# Refining a nanobody against a Tol-Pal thioesterase

The nanobody covered a stretch of β-sheet on the Tol-Pal system-associated acyl-CoA thioesterase of Alteromonadaceae, along with neighbouring loops and the N-terminus. This surface mixed hydrophobic patches with polar and charged side chains.

Target sequence: MNIFNIKARVYFEDTDAGGIVYHANYLKYMERARTDWIRNIGVSQQNLLEQSVAFVVKDITLSYKKSAKLDEMLTITCHPLKIGNVSVAIEQQIYNKNDEILVSGLVKIACVDPKLQKPVKIPSSILREMRSDS

Starting nanobody: EVQLVESGGGLVQPGGSLRLSCAASGFDIIFYWMSWVRQAPGKGLEWIGRIMFFGSKSYNPSLKSLVTISRDNSKNTLYLQMNSLRAEDTATYYCAREHIIRQRFDYWGQGTTVTVSS

Here is the predicted structure of the unmutated complex.
Amino acid sequence: MNIFNIKARVYFEDTDAGGIVYHANYLKYMERARTDWIRNIGVSQQNLLEQSVAFVVKDITLSYKKSAKLDEMLTITCHPLKIGNVSVAIEQQIYNKNDEILVSGLVKIACVDPKLQKPVKIPSSILREMRSDS
Amino acid sequence: EVQLVESGGGLVQPGGSLRLSCAASGFDIIFYWMSWVRQAPGKGLEWIGRIMFFGSKSYNPSLKSLVTISRDNSKNTLYLQMNSLRAEDTATYYCAREHIIRQRFDYWGQGTTVTVSS
């Protein structure tokens, strides 16, 4: 089984005055990986909108080990730990090109009705795809 | 230098319990997936289970009721508790560090041997 991941280059806009990634911007890299993971299992943002659902972050825990610098190529992983009927717990890590771990994250996302801002069950078709891929 | 050293193996009677230790050096175990793997004489490798970054655990379903993985972060040490041991649990037990992206074990200990015999 292959762990889903994406690549991202650190651009100047991601860094602070010292040339390292500002700590909050790691969340953006992690969000891209989750979006692409969901797309990879066959669920586009358009499909979510048509079913009147969205995924939102409920909880995030980050642990920082080492900074990323301007122009580094990063690998951002996405590994679902638990796929519930309403929520998904996901472990994510960010590595540099030398396979050194930079940041670890534990992210819980929940399925919501975006108009009502209320939790809803993950549609059965999506849930099946998530569970068969994990 | 990355090193993993298993200990706690030995001879145990059927029905007994044993706790194995894996002392890690050269890296911090909280930043890696860590696994236990065993190899019975003349058999292939059998994955036992893993502990992940934030303490979540995953086990081989056939062994889940018999084993518990834990770690002591202050001692940089991984543990495997085994209960109700049987003759078929006779094996060399290894701890291993996982390389998540390359999906392999990149460092292994030398193993500790457990023999279950009356």

All structures and binding outcomes here were predicted by computation, and none came from an experiment. Each mutant carried swaps in the nanobody's binding loops (CDRs) and was compared with the reference, the best design up to that point. The starting nanobody was the first reference.

## W to R at position 33, M to W at position 52

This mutant came out behind in the prediction. W33 in CDR1 had rested against target I3 and H79 and hydrogen-bonded to target E91, while M52 in CDR2 touched target L81. The mutant could not be placed reliably, and neither swap could be blamed alone.

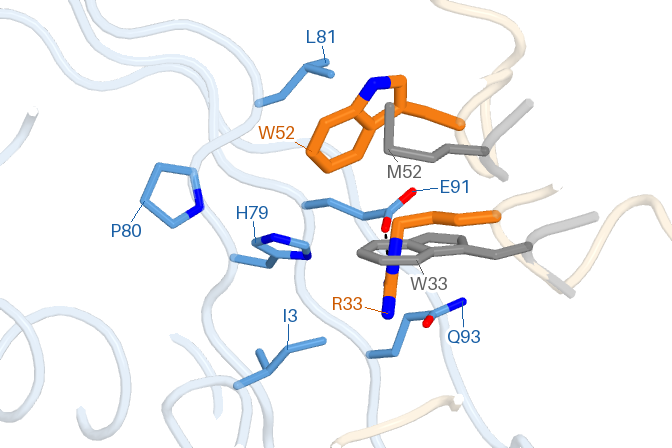
W to R at position 33 and M to W at position 52 near target I3, H79, L81 and E91, with old side chains gray, new ones orange and target residues blue. The close-ups each come from a single predicted structure, whose polar contacts are dashed; the text counts only contacts that most of the models share.

## S to R at position 56

Computed binding went down sharply. The small S56 in CDR2 had sat against target L81. Arginine's placement was uncertain, but its positive charge may have been unwelcome near target K82.

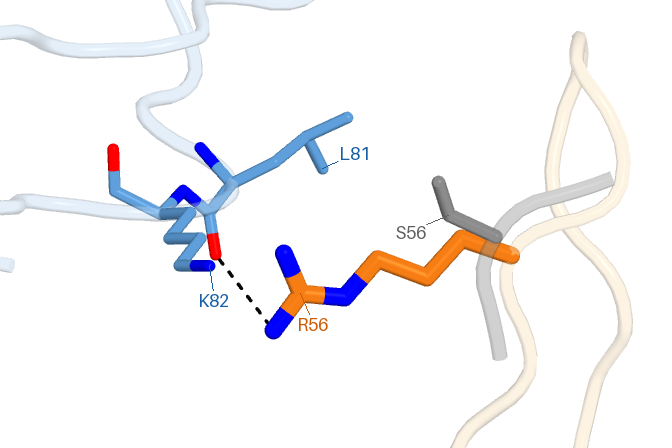
S to R at position 56, beside target L81 and K82.

## H to T at position 99

The swap was predicted to be harmful. H99 in CDR3 had lain against target D99 and hydrogen-bonded to it. No dependable structure emerged, though the shorter threonine plausibly could not reach that carboxylate.

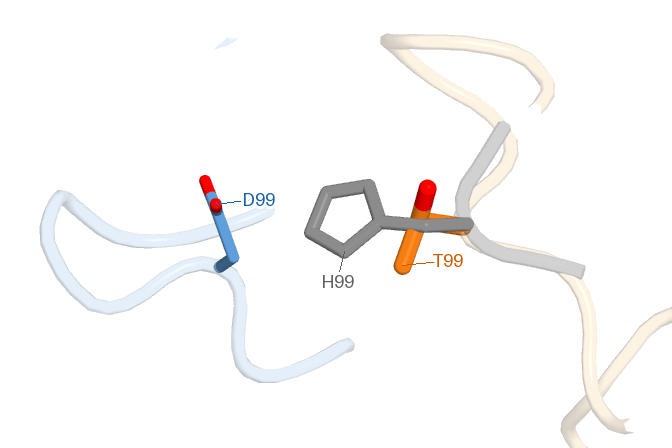
H to T at position 99, beside target D99.

## F to V at position 54

Predicted affinity decreased. The F54 ring in CDR2 had covered target S104, G105 and L106. Glycine leaves a strand's backbone exposed, and valine was perhaps too small to cover it, although the mutant's contacts remained unresolved.

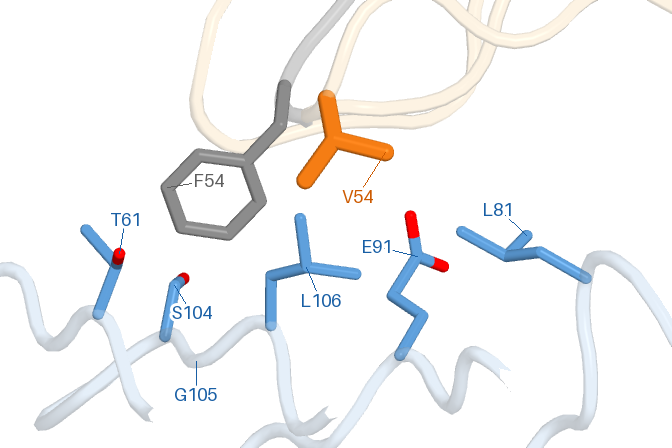
F to V at position 54, near target S104, G105 and L106.

## S to V at position 56, I to L at position 100

This mutant was expected to be a weaker binder. S56 had touched target L81, and I100 in CDR3 had touched target I3. Both replacements seemed chemically compatible with those hydrophobic partners, and without a trustworthy complex the loss went unexplained.

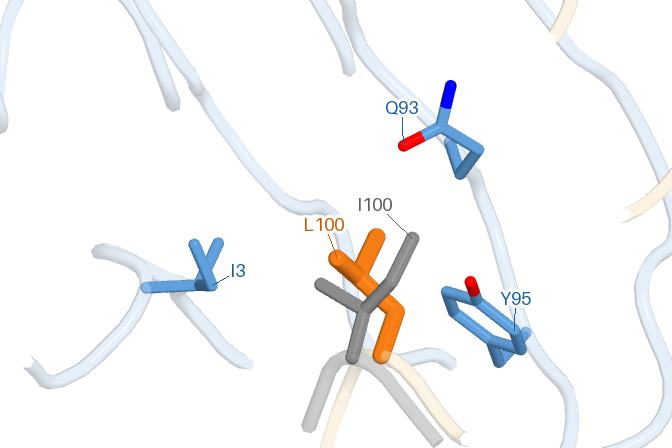
I to L at position 100, near target I3, Q93 and Y95.

## H to W at position 99, I to F at position 101

The pair came out far behind in the prediction. The nanobody's H99 had bonded to target D99, and its I101 had leaned on target Y95. Two larger aromatics may have crowded CDR3, but their positions could not be established.

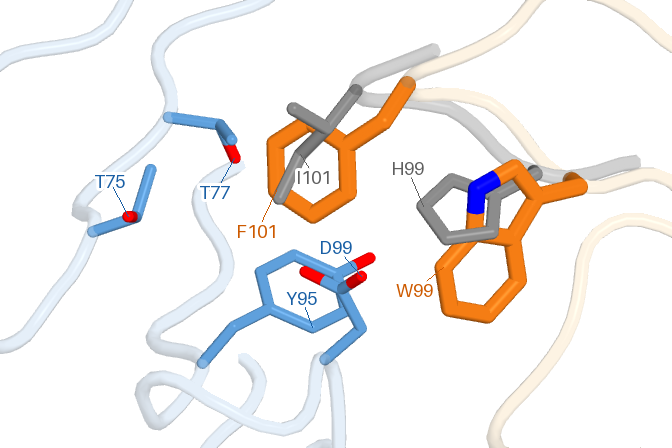
H to W at position 99 and I to F at position 101, near target Y95 and D99.

## F to S at position 53, F to E at position 54

Predicted affinity decreased steeply. F53 in CDR2 had contacted target E91, Q93, I101 and S104, with a backbone hydrogen bond to E91, while F54 covered the strand around target G105. The new arrangement was uncertain. Losing that cover and bringing a negative charge near target E91 were both possible causes.

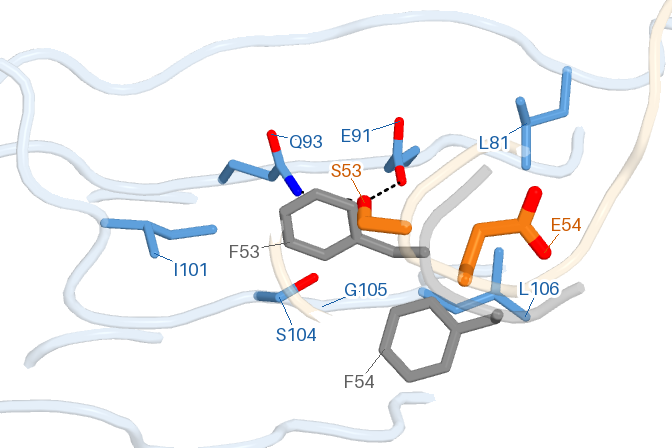
F to S at position 53 and F to E at position 54, near target E91, S104 and L106.

## F to Q at position 53, Q to W at position 103

Together these swaps were predicted to be very harmful. Besides removing the ring beside target E91 and Q93, they replaced Q103 in CDR3, which had touched target N2 and hydrogen-bonded to the backbone of target M1. No credible binding geometry was found, and the two effects could not be separated.

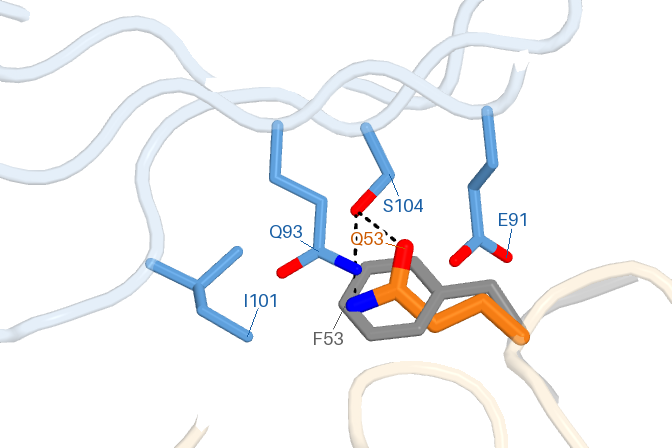
F to Q at position 53, near target E91, Q93, I101 and S104.

## S to Y at position 56

This swap was predicted to be harmless, leaving binding about level. Tyrosine kept the contact with target L81 and reached target L106, so there appeared to be room for a ring. The starting nanobody remained the reference.

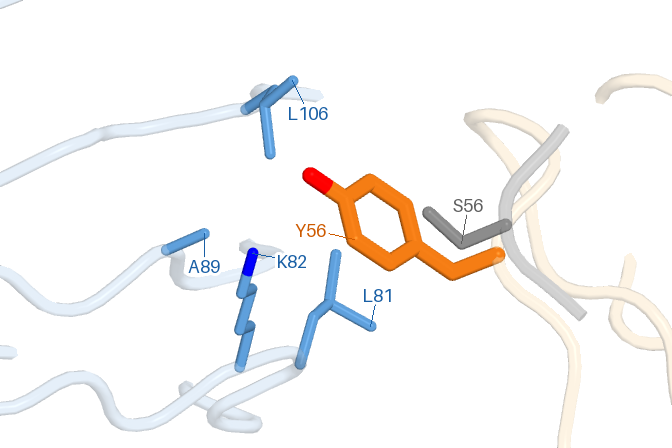
S to Y at position 56, near target L81 and L106.

## I to L at position 101, Q to N at position 103

Computed binding went up, and this mutant became the reference. The nanobody's L101 still met target Y95 and added target T75, while the shorter N103 preserved the hydrogen bond to the backbone of target M1.

Elsewhere, the F54 backbone gained a hydrogen bond to target E91, I100 met target Y95, and F53 left target S104. The two conservative swaps may have let the loops settle more closely, but neither could be credited alone.

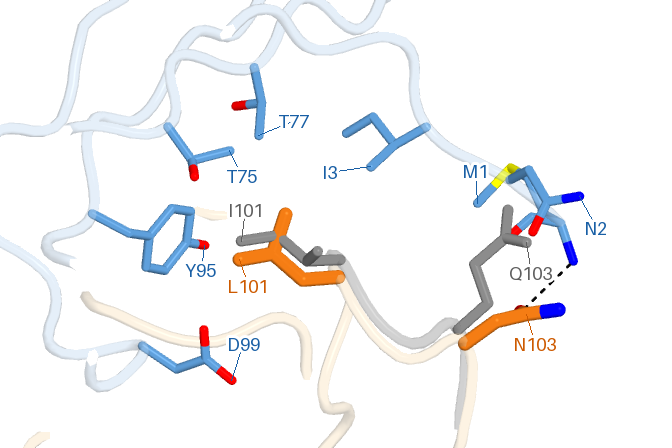
I to L at position 101 and Q to N at position 103, near target M1, T75 and Y95.

## W to Y at position 33, I to V at position 100

Predicted affinity hardly changed, and the swaps were not kept. Y33 retained tryptophan's hydrogen bond to target E91 and added one to target H79, but lost target I3. V100 touched that I3 instead of target Y95. With L101 reaching target D99 and S56 leaving target L81, gains and losses apparently cancelled.

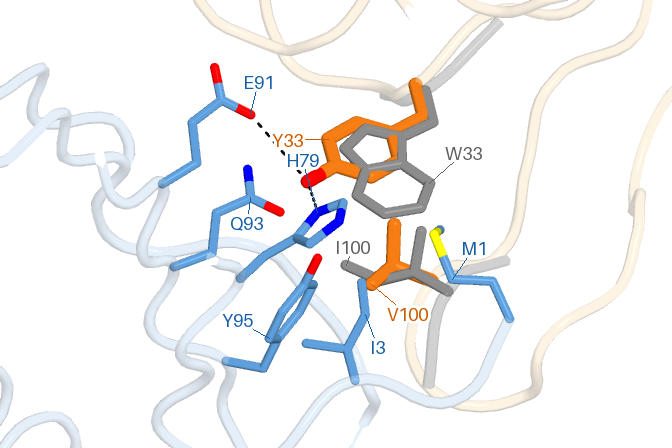
W to Y at position 33 and I to V at position 100, near target I3, H79 and E91.

## F to W at position 54, S to Y at position 56

The pair came out ahead in the prediction and was carried forward. W54 covered the same patch as phenylalanine, extended to target T61 and S63, and hydrogen-bonded to target S104 and the backbone of G105. Y56 again spanned target L81 and L106. Meanwhile, F53 shifted from target E91 and Q93 toward S63 and S104, and F31 in CDR1 lost target I101.

Because Y56 alone had been neutral in an earlier reference, tryptophan, with its broader ring and hydrogen-bonding NH, was the likelier source of the gain.

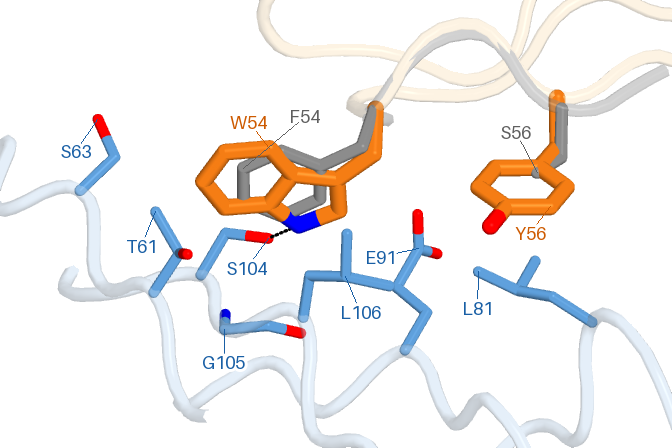
F to W at position 54 and S to Y at position 56, near target T61, L81, S104 and L106.

## R to F at position 102

A much weaker binder was expected from this swap. R102 in CDR3 had formed a salt bridge with target D99, which phenylalanine only grazed. F31 regained target I101, but that apparently could not offset the lost charge pair.

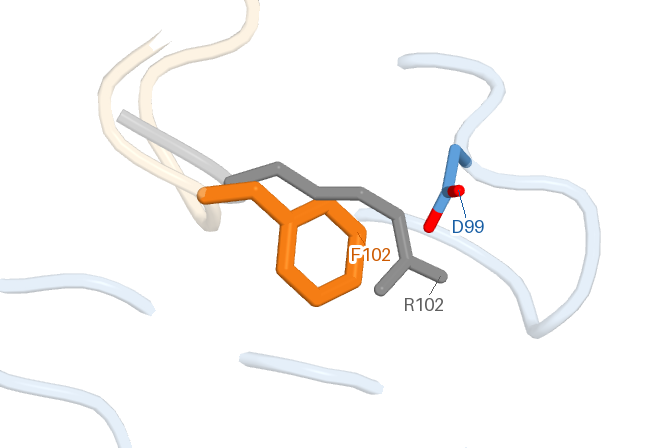
R to F at position 102, beside target D99.

## N to F at position 103

Computed binding went down. Phenylalanine still lay against target M1 but lacked the amide with which asparagine had bonded to that residue's backbone. This suggested that the hydrogen bond mattered more here than hydrophobic bulk.

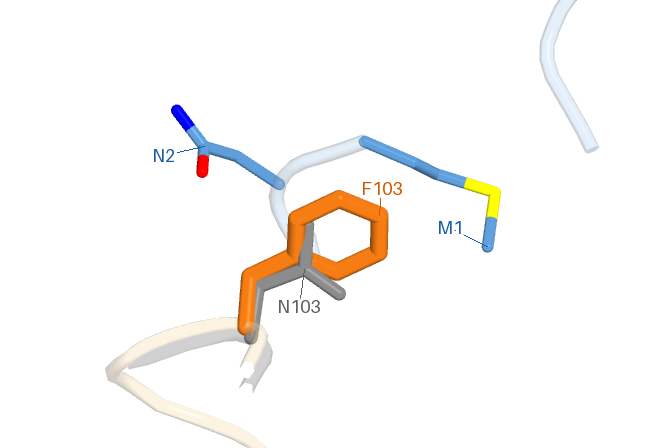
N to F at position 103, beside target M1 and N2.

## F to A at position 53

Predicted affinity increased, making this mutant the reference. Alanine gave up the ring's contacts with target S63 and S104, and its backbone hydrogen-bonded to target E91. F31 now reached target S63 and I101 and made a backbone hydrogen bond with target Q93. With tryptophan next door, the F53 ring may have been keeping CDR1 from the sheet.

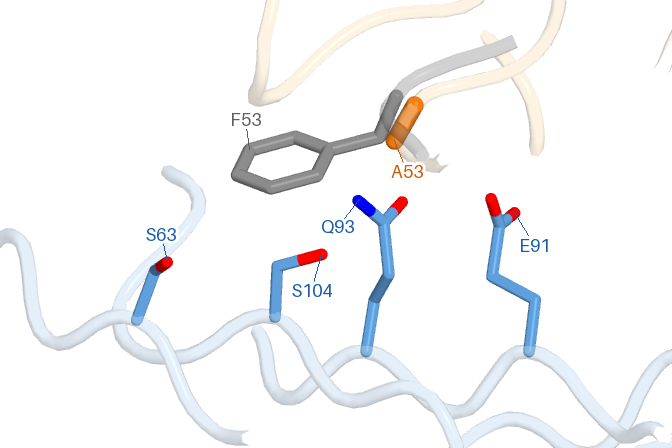
F to A at position 53, near target S63, E91, Q93 and S104.

## Y to K at position 56

This mutant fell behind in the prediction and was set aside. Y56 had covered target L81, A89 and L106. Of these, lysine kept only L81, adding a hydrogen bond to its backbone. M52 lost that leucine, and I100 moved from target I3 to Y95. Reduced hydrophobic cover and a positive charge near target K82 and K108 probably outweighed the new bond.

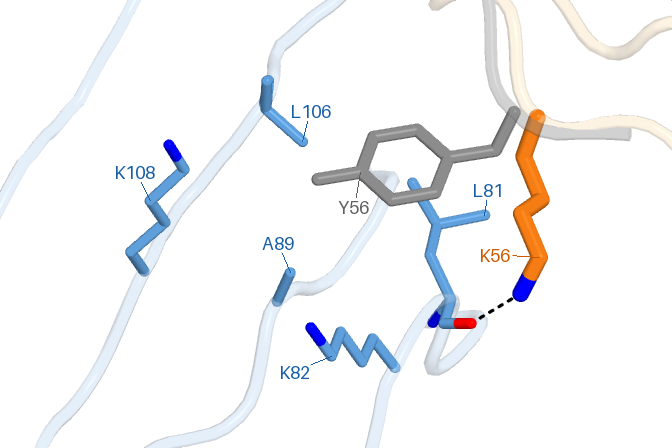
Y to K at position 56, near target L81, K82, A89, L106 and K108.

## The resulting design

The best design combined F to A at position 53, F to W at position 54, S to Y at position 56, I to L at position 101 and Q to N at position 103. It came out far ahead of the starting nanobody in the prediction, with a confidently modelled interface.

Final nanobody: EVQLVESGGGLVQPGGSLRLSCAASGFDIIFYWMSWVRQAPGKGLEWIGRIMAWGYKSYNPSLKSLVTISRDNSKNTLYLQMNSLRAEDTATYYCAREHILRNRFDYWGQGTTVTVSS

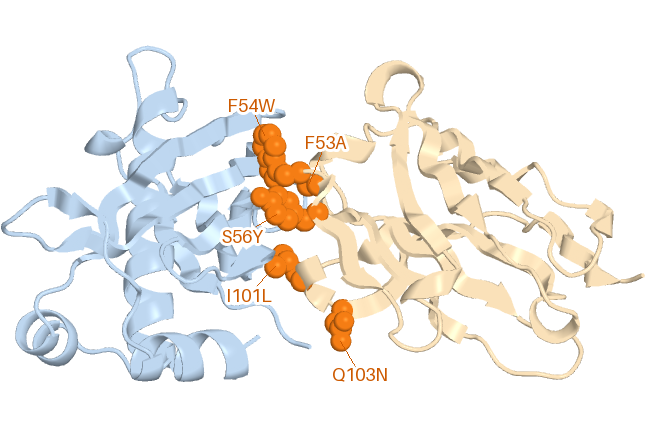
The whole final complex, with the target pale blue, the nanobody pale orange and the swapped side chains as orange spheres.

In CDR2, the predictions favored a large aromatic at position 54, over the strand around target G105, and a small residue at 53 once tryptophan was in place. Tyrosine suited position 56, against target L81, A89 and L106. In CDR1, F31 lay near target S63 and I101, and position 33 accepted tryptophan or, in a paired swap, tyrosine, both able to hydrogen-bond to target E91.

In CDR3, they favored histidine at 99 and arginine at 102 facing target D99, aliphatic residues at 100 and 101 against target I3, T75 and Y95, and a small amide at 103 beside target M1. They argued against a positive charge at 56, a small side chain at 54, and trading the polar groups at 99, 102 or 103 for bulky hydrophobic rings.